How does one binder hold a loop full of exposed backbone groups and, beside it, helices that mix greasy side chains with charged ones? That was the problem posed by this site on an antitoxin VbhA domain-containing protein from Mesorhizobium.

The target sequence: MMGKQLQQRYMRVTDEKSSFLRDVCKTLRREYGYPAGSEQAMGIANEILALFESGLTDEESLLDAYRRGKV

The starting nanobody: QVQLVESGGGLVQAGDSLRLSCAASGRTFSLFNMGWFRQALGKEREFVAVISASGGRTYYTDSVKGRFTISRDNAKNTVYLQMNSLKPEDTAVYYCARENFYDTDDDDIASFFAYWGQGTQVTVSS

The predicted pose of the binder on its target:
Amino acid sequence: MMGKQLQQRYMRVTDEKSSFLRDVCKTLRREYGYPAGSEQAMGIANEILALFESGLTDEESLLDAYRRGKV
Amino acid sequence: QVQLVESGGGLVQAGDSLRLSCAASGRTFSLFNMGWFRQALGKEREFVAVISASGGRTYYTDSVKGRFTISRDNAKNTVYLQMNSLKPEDTAVYYCARENFYDTDDDDIASFFAYWGQGTQVTVSS
């Protein structure tokens, strides 16, 4: 119970912009069936950040680029 | 690659103040929550403070509330920890940490943080 309270408090700290990228990563993690906290989920986060830094700043572009890389 | 470099640690007397800095590399600093953690000799690393990406929200562990202030300057890619009214029990290595965008179901707040500095020693003598 204490750990769930800490997660809720952490999420309340998070800004909307940070939530956007987190939501993109969550969508992809669930789409490919990876467990939360897994190395594969970390890999998604790292690749989405790299795509964002390359200039892809909207959800559709990020999702599309990630999915294309999985061919 | 993200690099985090802490500075500002040292030996001080109980009641003194000290300000830690953490310089972060990369262009996306302003997208991430930042945190401070500490580890005293022989103890597990513990959460100290977190600040939102924009700097508008903060959260502190109970033992530092009212004494420590986390802040950030996104133009300088830097996060700070102002430590007032220091006590011997604040003696520890202090680590700066940056979140990643994972979804985690771990009960530990540290699980949200993927990148860690080397640490800076703070020693408070009585």
């Amino acid at each position: 119970m204490m750990g769930k309270q800490l997660q809720q408090r952490y999420m309340r700290v998070t800004d909307e912009k940070s939530s956007f990228l987190r939501d993109v990563c969550k969508t992809l993690r669930r789409e490919y069936g990876y467990p939360a906290g897994s190395e594969q989920a970390m890999g998604i986060a790292n690749e989405i950040l790299a795509l964002f830094e390359s200039g892809l700043t909207d959800e559709e572009s990020l999702l599309d680029a990630y999915r294309r890389g999985k061919v | 690659q993200v690099q985090l470099v802490e500075s500002g640690g040292g030996l001080v007397q109980a009641g003194d103040s000290l300000r830690l800095s953490c310089a972060a590399s990369g262009r996306t600093f302003s997208l991430f929550n930042m945190g401070w953690f500490r580890q005293a000799l022989g103890k597990e690393r513990e959460f100290v403070a977190v600040i939102s990406a924009s700097g508008g929200r903060t959260y502190y562990t109970d033992s530092v509330k009212g004494r420590f202030t986390i802040s950030r300057d996104n133009a300088k890619n830097t996060v700070y920890l102002q430590m007032n009214s220091l006590k011997p029990e604040d003696t520890a290595v202090y680590y700066c940490a940056r979140e990643n965008f994972y979804d985690t179901d771990d009960d530990d707040i540290a699980s949200f943080f993927a990148y860690w500095g080397q640490g800076t020693q703070v020693t408070v003598s009585s």

All structures and binding changes were computed, not measured, and reflect how a structure prediction model judged each interface. Numbering runs sequentially along each chain, without an antibody scheme.

Initially, the nanobody's CDR1 lay against target L49, F52 and E53, CDR2 followed the target loop around V13 and D15, and CDR3 reached from target Y10 to the helices. A script chose the mutations, applying each set to the running best.

The first candidate, A53L+Y102D, was predicted to diminish binding. Binder A53 had hydrogen-bonded through its backbone to target D15, while Y102 in CDR3 covered target M42 and A45. The variant could not be placed reliably, so a poor match between aspartate and that nonpolar patch was only a possibility.

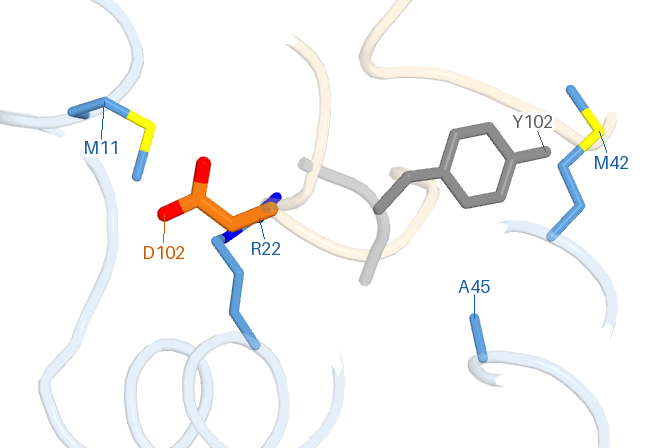
Y102D, laid onto the earlier pose near target R22, M42 and A45, with the old side chain gray, the new one orange and target residues blue. Dashes in these pictures mark polar contacts in a single prediction; a bond that most other predictions lack is treated as absent in the text.

T28S+T58Y brought a predicted gain and became the running best. In CDR1, serine kept threonine's hydrogen bond to target E53 but gave up its packing against L49 and E53. Position 58 in CDR2 only grazed target V13 before and after, so the contacts left the gain unexplained.

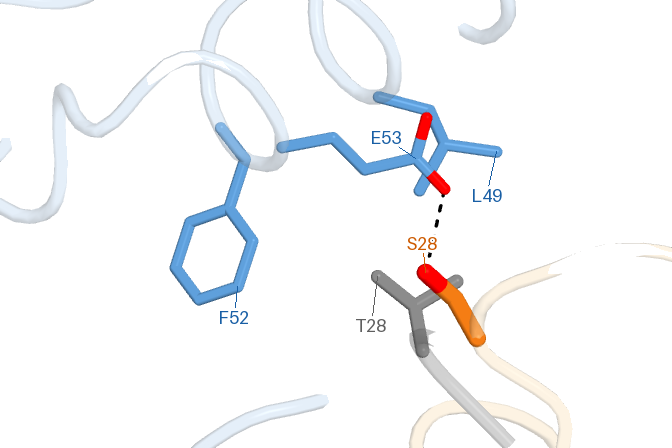
T28S beside target L49, F52 and E53.

With D103E+F112H, both in CDR3, predicted binding was weaker. The longer acid kept its backbone bond to target G37 but lost the salt bridge to R29. Histidine stayed against target Q7 and Y10, adding a hydrogen bond to Q7, while other CDR3 residues lost backbone bonds to target R22 and Q7.

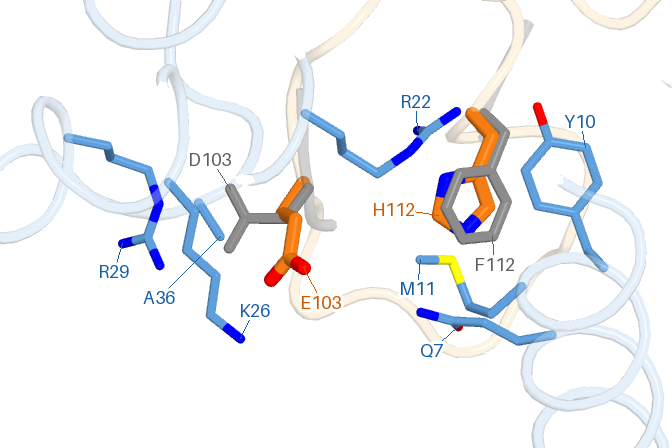
D103E+F112H with target Q7, Y10, K26 and R29.

S52T+R57K, in CDR2, was predicted to be harmful. Both new residues still touched target V13, but serine's hydrogen bond to target D15 disappeared, as did arginine's bonds to the target backbone at R12 and T14. Even these conservative swaps apparently disturbed the polar network along the loop.

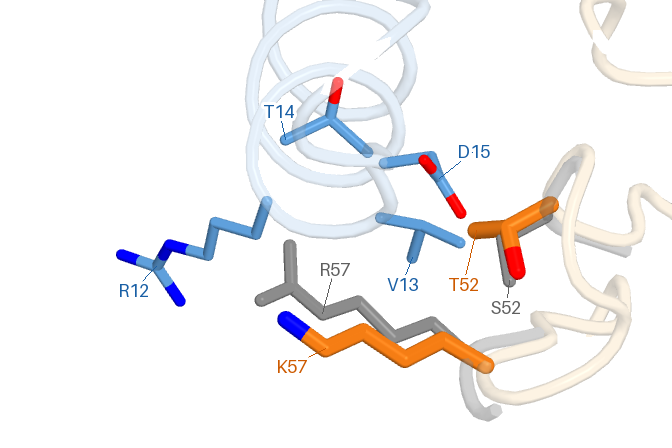
S52T+R57K along target R12, V13, T14 and D15.

D103E+D108Y+F112H gave a predicted loss. Glutamate formed salt bridges with target K26 and R29, tyrosine reached target Q5, and histidine bonded to target R12. However, the pose shifted, and binder N33 let go of target Y10, perhaps offsetting the new contacts.

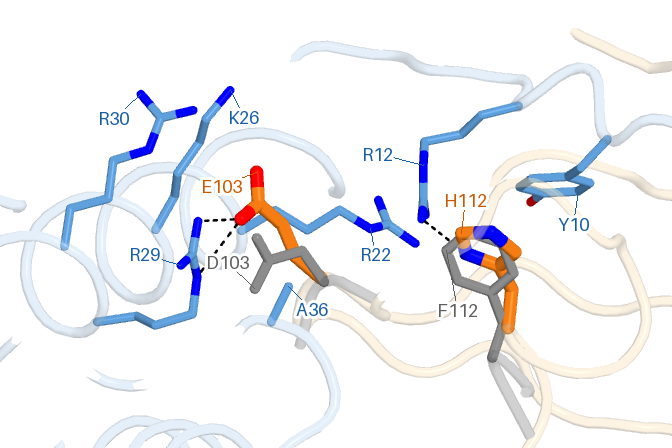
D103E+F112H among target Y10, R12, K26 and R29.

S52G+D103E+F112H was predicted to bind more weakly. The salt bridge to target R29 survived, but glycine lacked the hydroxyl that had bonded to target D15, and histidine retained target Y10 without Q7. Either loss could have contributed.

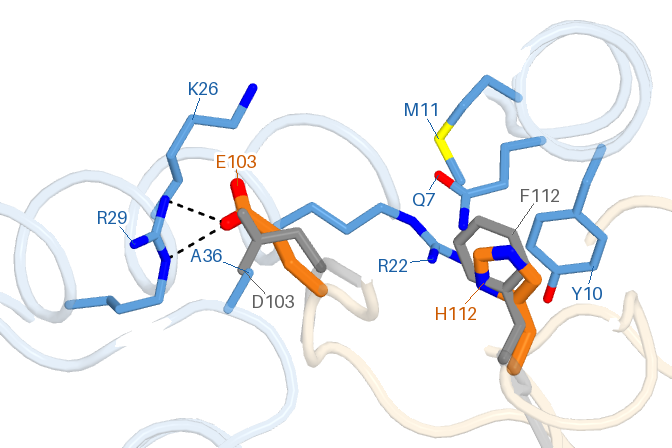
D103E+F112H near target Q7, Y10, R22 and R29.

F101L+D108Y+F112H, all in CDR3, was predicted to boost binding. Where phenylalanine had touched target S18 and L21, leucine met L21 and L49, plausibly a better aliphatic match. Tyrosine brushed the target loop, where aspartate had made no lasting contact, and histidine remained on target Y10. Binder N33 lost Y10 here too, so that contact seemed dispensable. No mutation could be credited alone, and all three entered the running best.

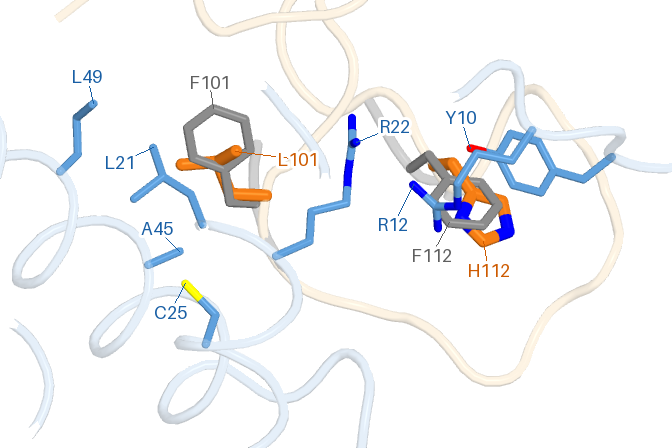
F101L+F112H with target Y10, L21, C25 and L49.

For R57S+D103E, predicted binding was weaker. Serine rested on target V13, which arginine had by then only skimmed, and glutamate added a salt bridge to target K26 while keeping R29. These contacts did not account for the loss.

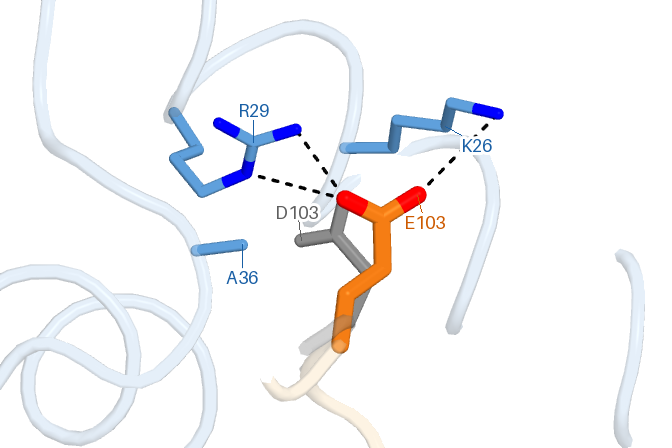
D103E beside target K26, R29 and A36.

L31Y+N33Y+Y102W produced a large predicted loss. In CDR1, Y31 added target F20 to its neighbors, and Y33 traded a bond with the backbone of target V13 for contact with Y10. Tryptophan stayed on target A41, M42 and A45. Binder E99 lost its hold on target Y10, suggesting that the added bulk displaced existing interactions.

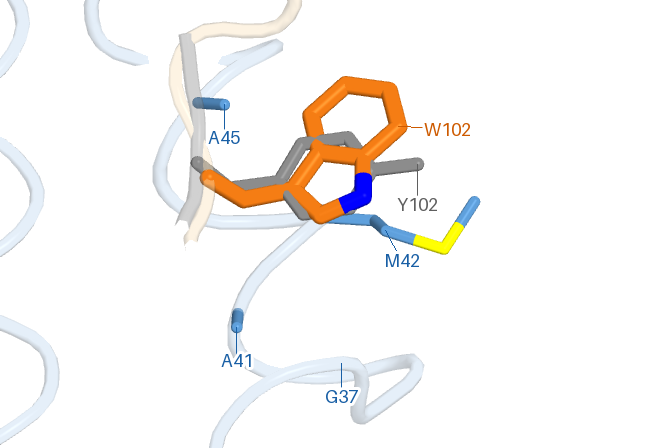
Y102W against target G37, A41, M42 and A45.

Y108D+I109D was predicted to diminish binding sharply. Binder I109 had leaned on target Q8 and Y10 and shared a backbone bond with Q8, whereas both CDR3 aspartates made only glancing contact. Carboxylates prefer water and probably made poor partners for the target's aromatic ring.

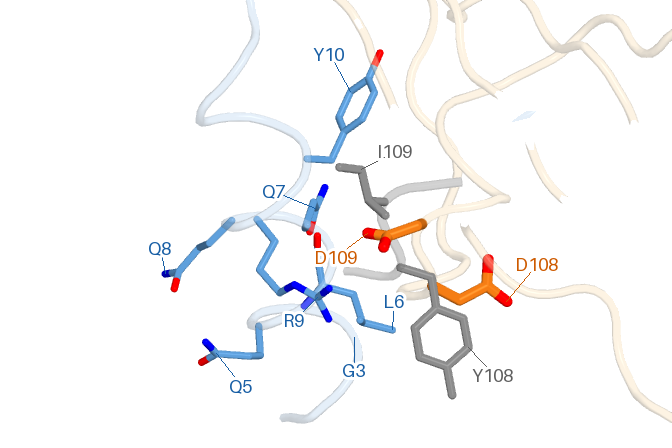
Y108D+I109D along target Q5, Q7, Q8 and Y10.

S28I+T104Y+Y108L was predicted to bind far more weakly. Isoleucine touched target F52 and E53 but could not supply serine's hydrogen bond to E53, one plausible cost. In CDR3, tyrosine sat against target G37 as threonine had, and leucine met target Q7.

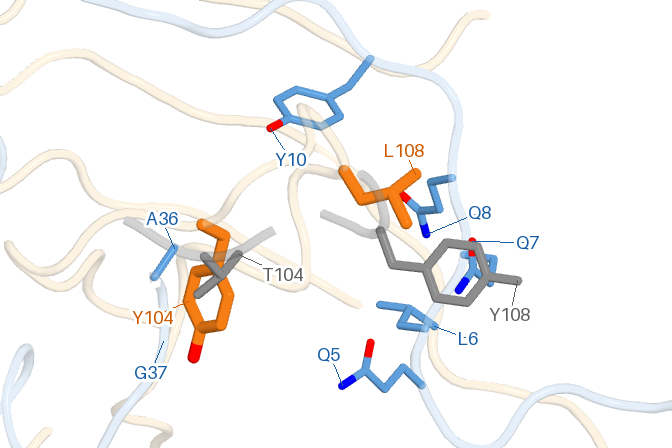
T104Y+Y108L near target Q7, Y10, A36 and G37.

S28Y+T104F was predicted to be very harmful. Aromatic rings replaced small hydroxyl residues that had lain against target E53 and G37, respectively. Crowding was conceivable, but no dependable pose emerged to show it.

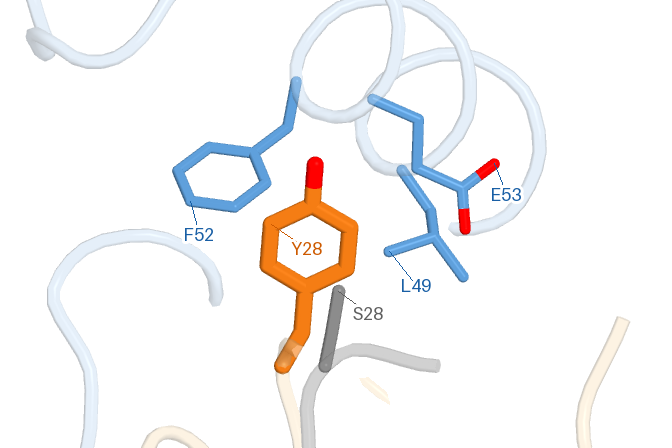
S28Y with target L49, F52 and E53.

With S28F+Y102L+Y115L, predicted binding was much weaker. The mutations removed the hydroxyl bonded to target E53, the ring covering target A41, M42 and A45, and a peripheral CDR3 tyrosine near target N46. The complex was too uncertain to reveal any replacement contacts.

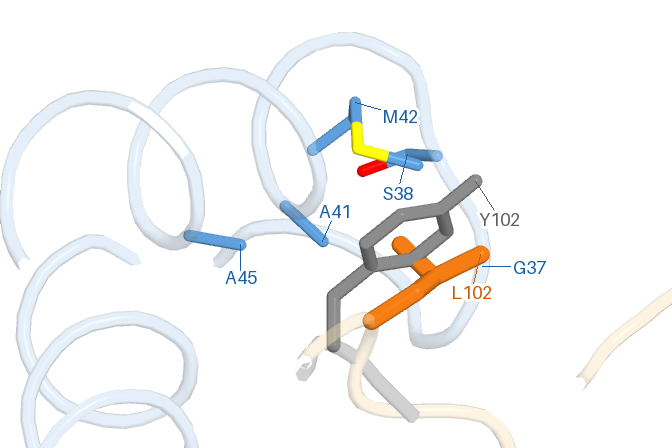
Y102L with target G37, A41, M42 and A45.

N33L+R57N+I109F led to a steep predicted loss. Leucine touched target Y10, V13 and T14 but gave up the bond to the V13 backbone, while the new CDR2 asparagine rested on V13. Phenylalanine kept target Y10 but lost the backbone bond to Q8. Packing may have been poor compensation for the polar contact at binder position 33.

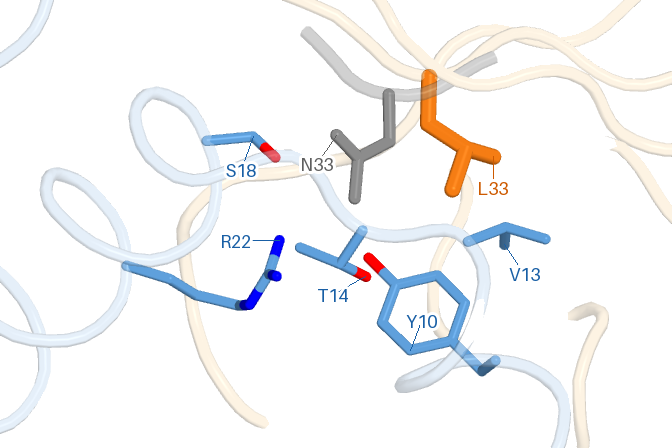
N33L beside target Y10, V13 and T14.

F32G+Y108W was predicted to diminish binding greatly. Glycine removed the CDR1 ring that had covered target L49 and may also have loosened that loop. Tryptophan found no stable partner, where tyrosine had at least brushed the target.

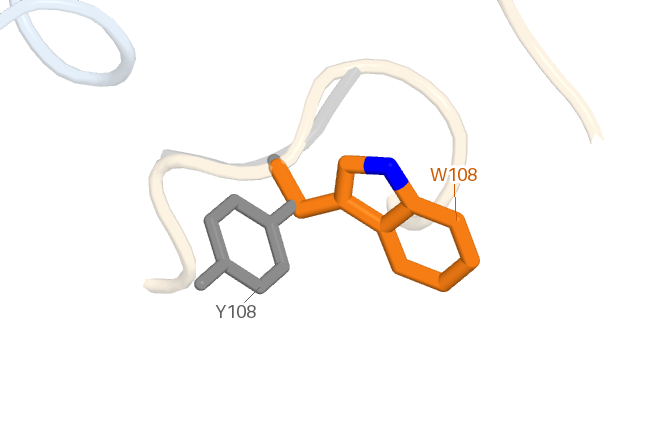
Y108W, with the old binder laid onto the new pose and no target residue near enough to draw.

S28G+S30R, in CDR1, was predicted to bind much more weakly. Glycine surrendered the hydrogen bond to target E53. Arginine, replacing a serine near target K17, only skimmed target F52 and E53 and formed no compensating salt bridge.

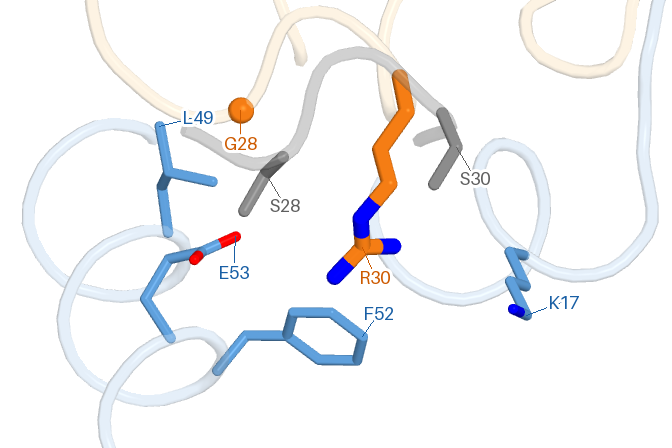
S28G+S30R near target K17, F52 and E53.

D103E+I109P was predicted to be helpful and became the running best. Glutamate preserved the salt bridge to target R29 and the backbone bond to G37. Proline lost the backbone bond to target Q8 but stayed on Y10, which framework residue F47 now joined. Proline may have stiffened CDR3 favorably, although it was never tried alone.

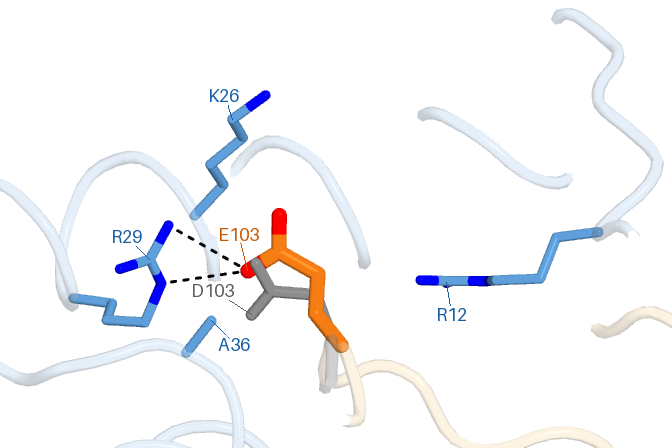
D103E with target R12, K26, R29 and A36.

That candidate was the overall best, carrying T28S+T58Y+F101L+D103E+D108Y+I109P+F112H. It was predicted to bind far more tightly than the start, with moderate confidence in the modelled interface.

Its sequence: QVQLVESGGGLVQAGDSLRLSCAASGRSFSLFNMGWFRQALGKEREFVAVISASGGRYYYTDSVKGRFTISRDNAKNTVYLQMNSLKPEDTAVYYCARENLYETDDDYPASHFAYWGQGTQVTVSS

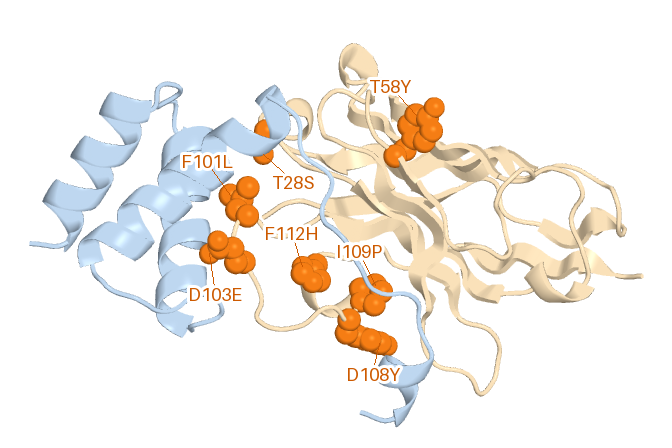
The final complex, with the target pale blue, the binder pale orange and side chains changed from the start as orange spheres.

So what did this target want? Along its loop, the predictions favored surrounding target Y10 with rings and nonpolar groups, here binder F47, V50, Y59, P109, H112 and F113. They also favored well-placed polar partners: binder N33 and R57 for the target backbone, S52 and S54 for target D15, and E99 for target Y10, R12 and R22.

On the helices, the predictions favored a small hydroxyl at binder position 28 facing target E53, and hydrophobic L31, F32 and L101 against target L21, C25, L49 and F52. Binder Y102 suited the patch around target M42, and an acid at 103 paired with target R29, though glutamate there, like histidine at 112, appeared in both gains and losses.

The predictions disfavored replacing binder S28 with glycine or bulky residues, stripping the ring from 32, swapping out N33, S52 or Y102, and placing acids at both 108 and 109. Because every candidate combined mutations, each of these preferences remains an inference.